# Side-chain changes in a nanobody designed against NicS

The starting design is a nanobody (VHH) modelled against a largely helical surface of NicS, an HTH-type transcriptional repressor from Burkholderiaceae. Every structure here, and every gain, loss or neutral effect, is a computational estimate rather than a measurement.

Target sequence: MPSSDTSAKRQPTAKRTRGRPSGTAHVGFDSLLRCARQRFAKQGYAATSVREIAGLAGVDPALMAHHFGSKEGLWTAVVDQLAAQLAQLIETTKQLRNSRMSPIERIRQALTLLTDSVFENPDIGMFLSTATTEHGERLNVLVERLISPYRDALIPLLEDAIEAGKMKPHDPELLHAMIVNSISNTISYGHVLEKFSTLPEQPEKFKQGVLEIAMGLLR

Starting binder: QVQLQESGGGLVQAGGSLRLSCTTSGFDFSRSFLSWFRQAPGEEREFVGEIYVYAEITRYADSVKGRFTISRDNAKNTFYLQMNSLKTEDTAVYYCARRRFLAFGGGPEGYDPWGQGTQVTVSS

Folding the sequences together gives this model.
């Protein structure tokens, strides 16, 4: 049912969601960027064709050129979309520092949020894994707009735990890099693990195992 | 399966108070983002407030800050909207909804599922 996600029997459909829009500015934009993200994740920047993405998304290539300007503009837009999708995760992670939990519990919750988020959307970890092979301005955009905001939320939690004597005093930047990469890649590439283990077929056990191992790395 | 059910709506005079409840089942309540929305006749749904349940981290729309408070009861898998200093413009159907961890585009598709809604009417 179209109004389905409300679950309410009564849908206030006088305005309905939208008629048959022209689609280019509205319907195609989010879908096109998700398609582009998936192609960039699978093939990398260099091997990805703007024309192929336009075809898969059902968008006129001329409209893509008008809106994004270039493949590099499309790349930046993909990064910005993902950053916007992560904004509440990042803000909630920042707010954990103000919670009544201990420093270690705050980190556990931050990593739980990350684990659940990547599990819900594995293509994020796939995109990040491939995108960090870029250099120059594309890497700068990725770091500035996506990686650094999450790092900035997590690092203070790690520093607080170290200062409180609850963790070994490793470099917080190294801790951040190892833990985030291990969680993100393990979950996003769970199909590789499936060749050797049935654990990915048990989602809650899988997530809990990932979390427990990641927390263990902090000791 | 995954369900949310609102209760506690009704008629109240301006300046009064009312507490809504949303009982949930079928998902991990404590690891969830849960939200309240409202919809007045002829208008689109409006975000009211949200809680990250485990840490009790809340945020609110500007129109309700200072008047509305979200809380939860982990034992009952229930979260609440305490509405104080009610105004006639707070009249609406109130919905609870579960937010996805990563929302797409910021629209209603970032929430699944939704409750059926409960009517709040504030009379002058």

Numbering runs sequentially along each chain, with no antibody scheme applied.

In CDR1, binder R31 forms salt bridges with target D116 and E204, and binder F33 rests on target T92 and L113. In CDR2, binder Y52, Y54, I57 and R59 cover target residues from Q88 to L113. In CDR3, binder R99, R100, F101, L102 and F104 meet the helical stretches around target Q85 and E120.

Each variant is built on and compared with the template, meaning the best design so far.

## 1. F101L

Predicted affinity decreases with F101L in CDR3. The binder's phenylalanine lies against target D116, S117 and E120, and a backbone hydrogen bond links it to E120. The leucine variant cannot be placed reliably, so which contacts survive is unknown. The template keeps F101.

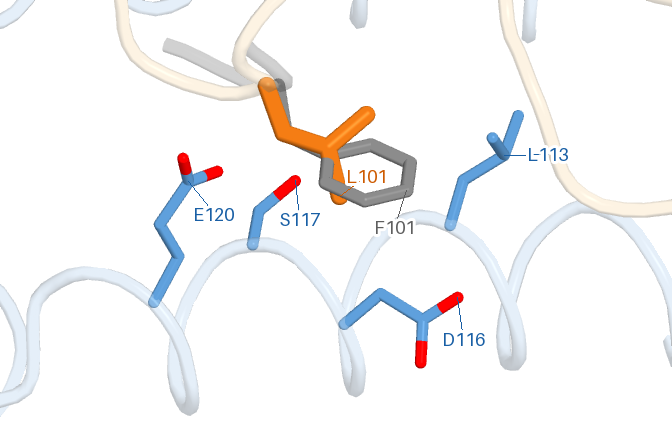
Binder change F101L, with the old side chain in gray, the new one in orange, and target L113, D116, S117 and E120 in blue. Here and below, any dashes link polar atoms that lie close in one sampled model; a bond that most other predictions lack is treated as absent in the text.

## 2. R99E

R99E, also in CDR3, is strongly disfavored by the calculation. Arginine packs against target Q88, whereas the glutamate variant has no dependable pose. The change both shortens the side chain and reverses its charge, and either could be responsible.

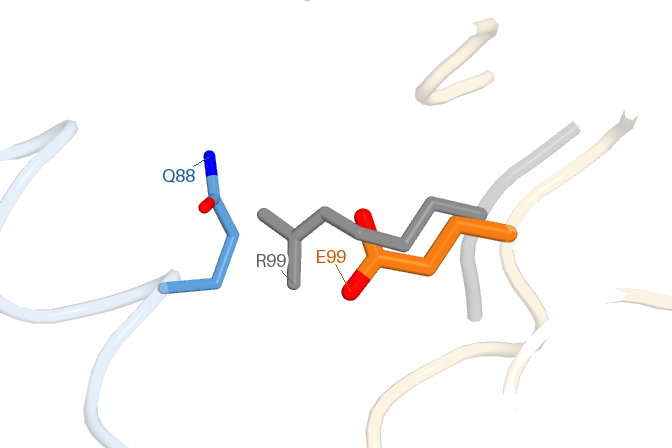
Binder change R99E, shown with target Q88.

## 3. Y54N

With Y54N in CDR2, computed binding goes down sharply. The tyrosine contacts target M101, in a loop, and Q109, in a helix. No trustworthy pose emerges for asparagine. One possibility is that its short polar amide sheds water near the methionine without finding a hydrogen-bond partner.

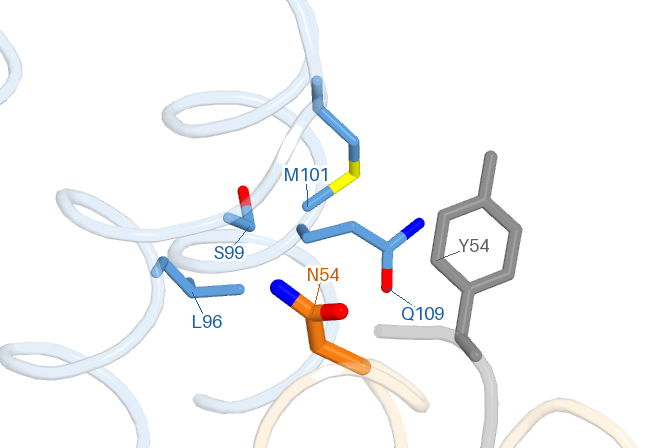
Binder change Y54N, laid onto the earlier design's pose, with target L96, S99, M101 and Q109.

## 4. E109N

The CDR3 change E109N is predicted to be highly damaging. Binder E109 has no consistent contact with the target, and the variant's placement is uncertain, so the contacts do not explain the loss. An indirect role in shaping the loop is conceivable.

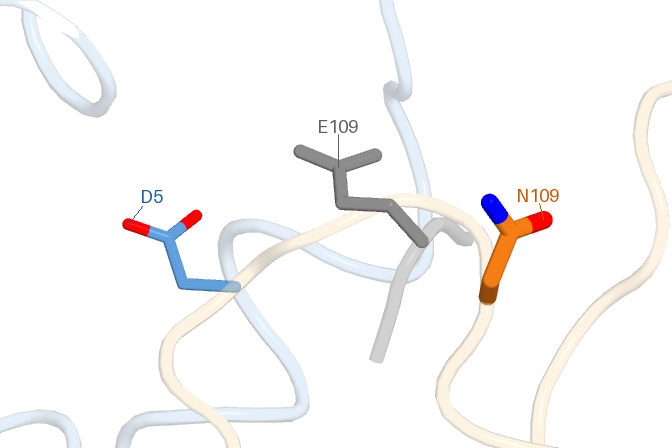
Binder change E109N, shown with target D5.

## 5. R31N

R31N in CDR1 is predicted to be tolerated, with binding about level. Arginine leans on target T112 and pairs with D116 and E204, but also sits near the target's positively charged K207. Asparagine instead hydrogen-bonds to D116, the pose shifts, and binder L102 leaves target L86.

The new hydrogen bond and relief from charge repulsion may offset the lost salt bridges. Without a clear gain, the template retains R31.

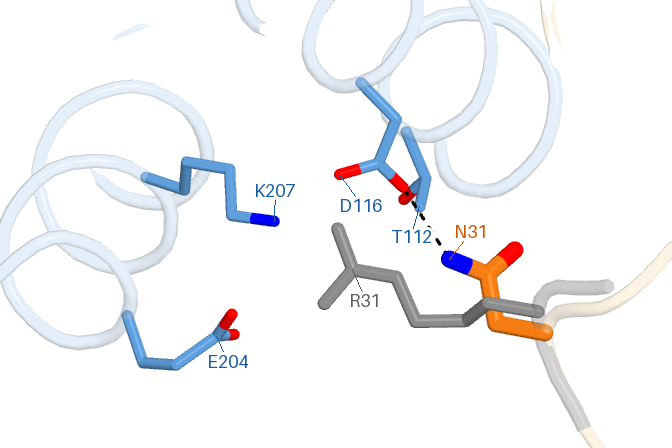
Binder change R31N among target T112, D116, E204 and K207.

## 6. Y52L

The CDR2 variant Y52L underperforms in silico by a wide margin. Tyrosine does two jobs here, packing against target T92 and L113 and hydrogen-bonding to target Q109. Leucine offers neither a flat ring nor a hydroxyl. That plausibly accounts for the loss, although the variant yields no reliable pose to inspect.

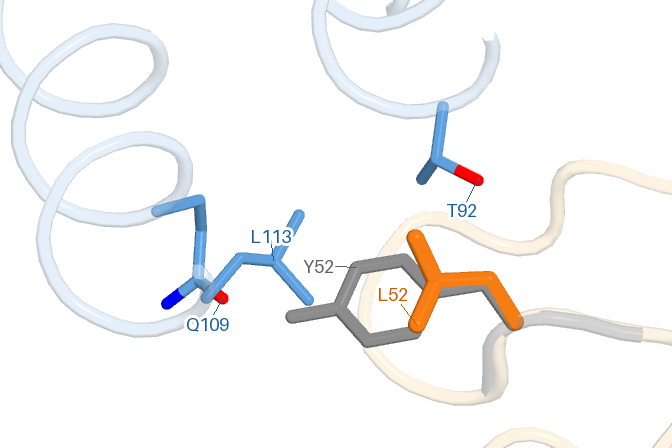
Binder change Y52L, superimposed on the earlier design's pose, with target T92, Q109 and L113.

## 7. Y54A

Predicted affinity increases greatly with Y54A. Where tyrosine presses against target M101 and Q109, alanine only grazes them. The binder repositions, and its neighboring A55 now packs against M101.

Both alanine and asparagine remove the ring, so ring loss alone cannot explain the Y54N result. The position appears to suit a small nonpolar group, perhaps because this lets CDR2 settle without burying an amide. Y54A enters the template.

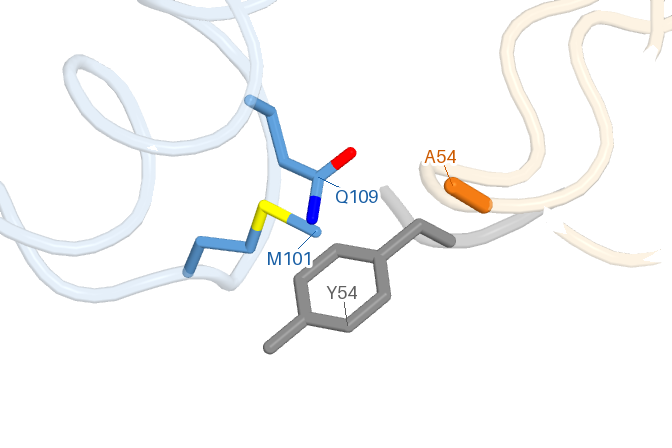
Binder change Y54A beside target M101 and Q109.

## 8. T58W

The calculation disfavors T58W in CDR2. Threonine only brushes target Q95, and tryptophan finds no lasting contact despite its size. In the shifted pose, binder Y52 loses its hydrogen bond to target Q109 and its packing with L113, while binder A55 parts from target M101. The bulk seems to unsettle nearby contacts, and T58 stays.

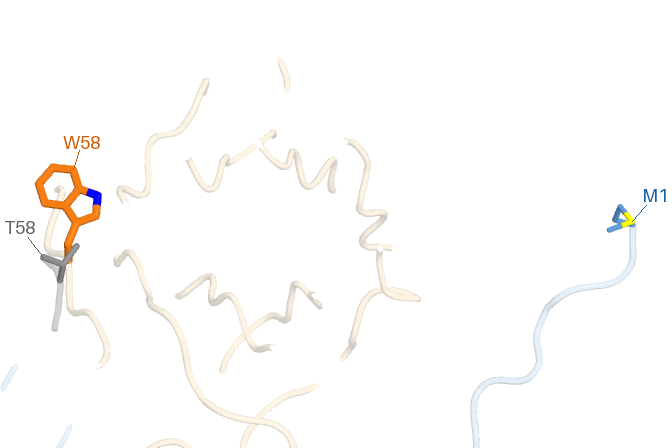
Binder change T58W, shown with target M1.

## 9. G106D

Computed binding goes up with G106D in CDR3. The pose moves, but neither glycine nor aspartate touches the target consistently, so direct contacts offer no explanation. Replacing a flexible glycine may restrict the loop to a more suitable shape. The template now carries Y54A+G106D.

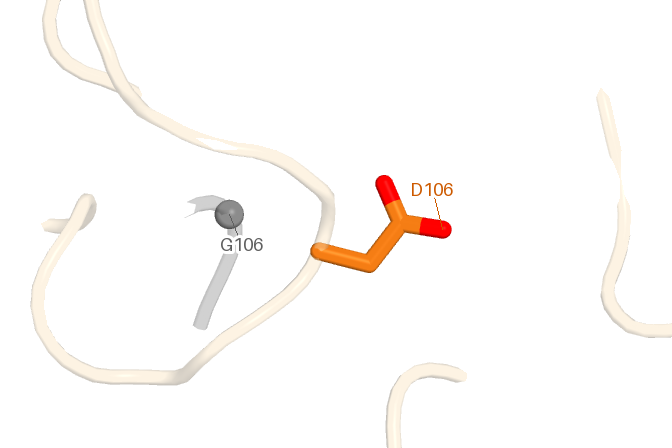
Binder change G106D, with the old binder laid onto the new pose and no target residue near enough to draw.

## 10. F101S

F101S underperforms the template in silico. By now the phenylalanine contacts target L113 as well as D116, S117 and E120. Serine keeps only the packing with E120, without the backbone hydrogen bond.

As the pose shifts, binder L102 picks up target Q88, L89 and L113. Binder R31 moves away from target T112 and K207, and binder F33 from target Q88. Serine is probably too small to cover the helix surface that the ring occupies, and the change is not kept.

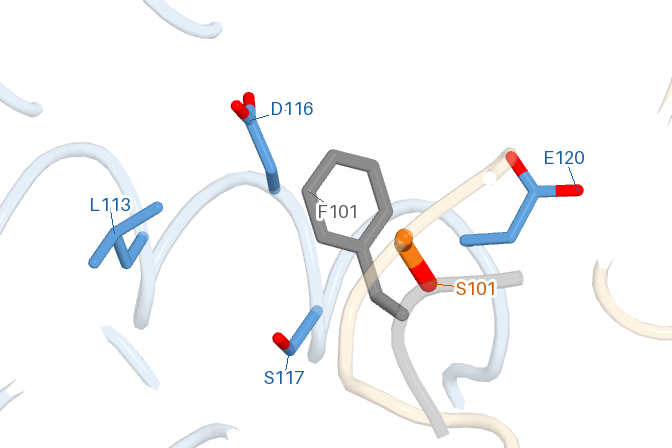
Binder change F101S against target L113, D116, S117 and E120.

## 11. F101L

On the current template, F101L leaves predicted affinity essentially unchanged. Leucine holds target D116 and E120 but gives up L113, S117 and the backbone hydrogen bond. Binder L102 gains packing with target E120 while losing its own backbone bond there and its contact with target L86. At target Q88, binder E50 gains a hydrogen bond and binder R59 loses its packing.

The same change is disfavored in variant 1, so tolerance appears to depend on the surrounding sequence and pose. F101 remains in the template.

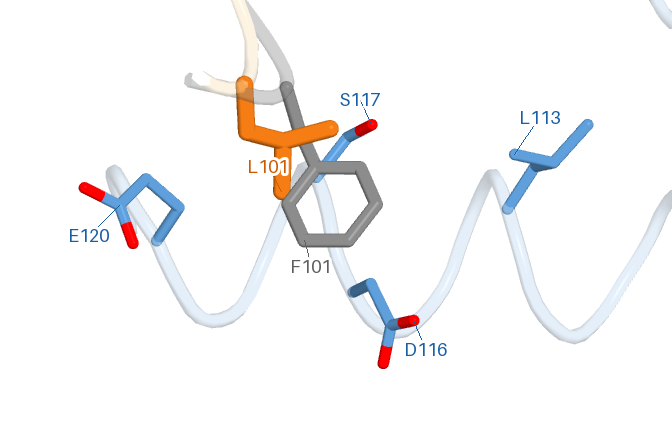
Binder change F101L, shown with target L113, D116, S117 and E120.

## 12. R99H

R99H sends computed binding steeply down. Histidine replaces arginine's packing against target Q88 with a hydrogen bond, and the pose shifts. Binder E50 also bonds to Q88, and binder R31 regains a salt bridge with target E204 that the template lacks. However, binder R59 loses its hold on Q88, and binder F101 loses its backbone bond to target E120.

New polar contacts therefore need not improve a prediction. Together with R99E, this suggests that arginine's length, positive charge or both matter, and R99 is retained.

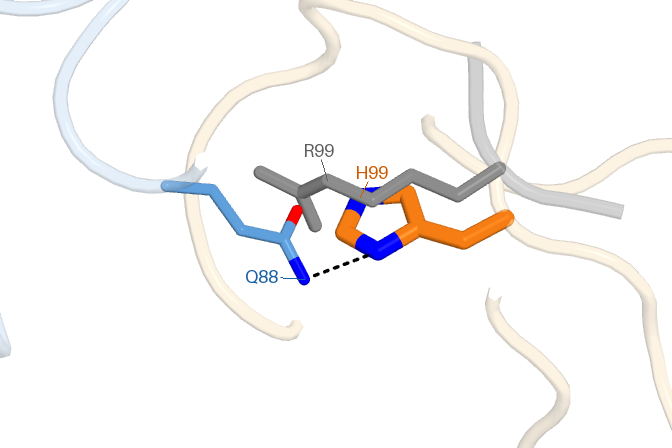
Binder change R99H next to target Q88.

## 13. A103F

A103F in CDR3 is predicted to be severely damaging. Alanine lightly touches target A84 and Q85, while phenylalanine packs against Q85 and N121. The binder shifts and its L102 reaches target Q88, but binder F33 and R99 both lose Q88, and binder R31 loses target T112. The ring apparently gains local contact at the expense of the wider fit, so A103 stays.

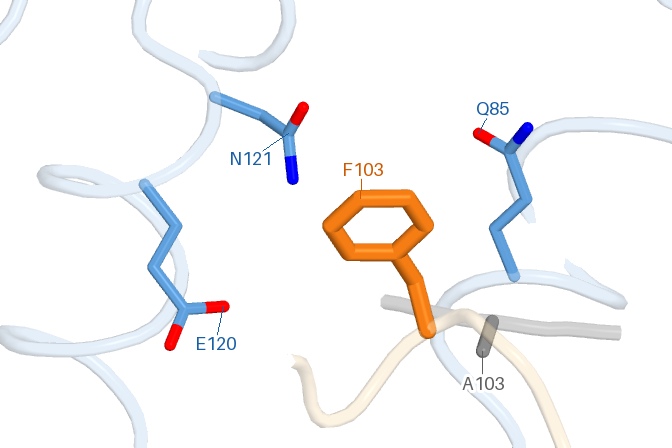
Binder change A103F with target Q85, E120 and N121.

## 14. F104I

The CDR3 variant F104I outperforms the template in silico. Phenylalanine spans target Q81, A84 and Q85, and isoleucine keeps the last two. Binder E50 takes over hydrogen bonding to target Q88 from binder R59, which also stops packing there. Binder L102 trades packing with target L86 for E120.

A compact, branched side chain may fit this helix more comfortably, though the rearrangements elsewhere could also contribute. F104I is carried forward.

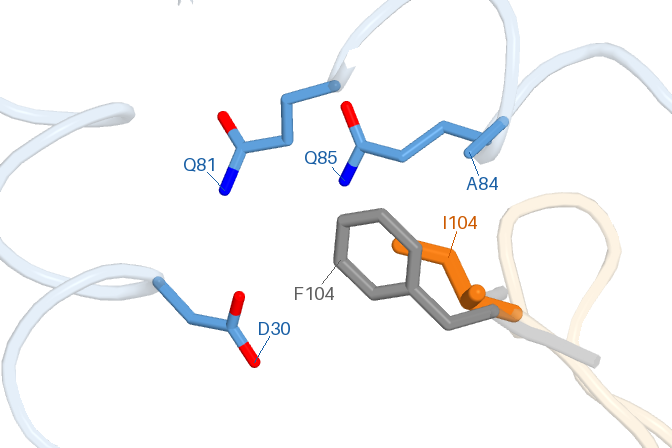
Binder change F104I with target D30, Q81, A84 and Q85.

## The final design and what NicS asks of a binder

The best design overall is Y54A+G106D+F104I. It far outperforms the starting design in silico, and its interface is modelled with confidence.

Final binder: QVQLQESGGGLVQAGGSLRLSCTTSGFDFSRSFLSWFRQAPGEEREFVGEIYVAAEITRYADSVKGRFTISRDNAKNTFYLQMNSLKTEDTAVYYCARRRFLAIGDGPEGYDPWGQGTQVTVSS

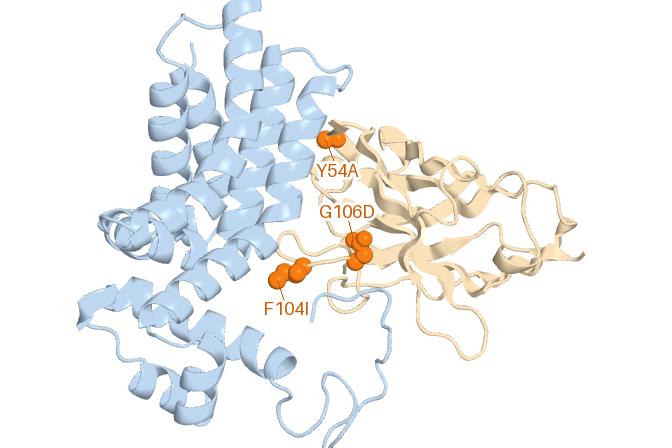
The whole final complex, with the target in pale blue, the binder in pale orange, and the side chains changed by Y54A+G106D+F104I as orange spheres.

The predictions favor aromatic cover of target T92 and L113, supplied by binder F33 and Y52, with the tyrosine also hydrogen-bonding to target Q109. Binder A55 and I57 extend this nonpolar patch to target M101, Q95 and L96. At target Q88, arginine is the preferred binder residue 99, accompanied by a hydrogen bond from binder E50.

Further along CDR3, the calculations favor a large hydrophobic residue at binder position 101, most consistently phenylalanine. Binder F101 and L102 both make backbone hydrogen bonds to target E120, while isoleucine at binder position 104 suits target A84 and Q85. Binder position 31 is more permissive, reaching target D116 with either arginine or asparagine. Binder D106 and E109 are favored over the alternatives tried, despite lacking steady target contacts.

The predictions argue against replacing alanine with bulky rings at binder positions 54 and 103, against tryptophan at 58, and against short polar side chains at 54 and 101. On this surface, an added contact appears to help little if it dislodges those already in place.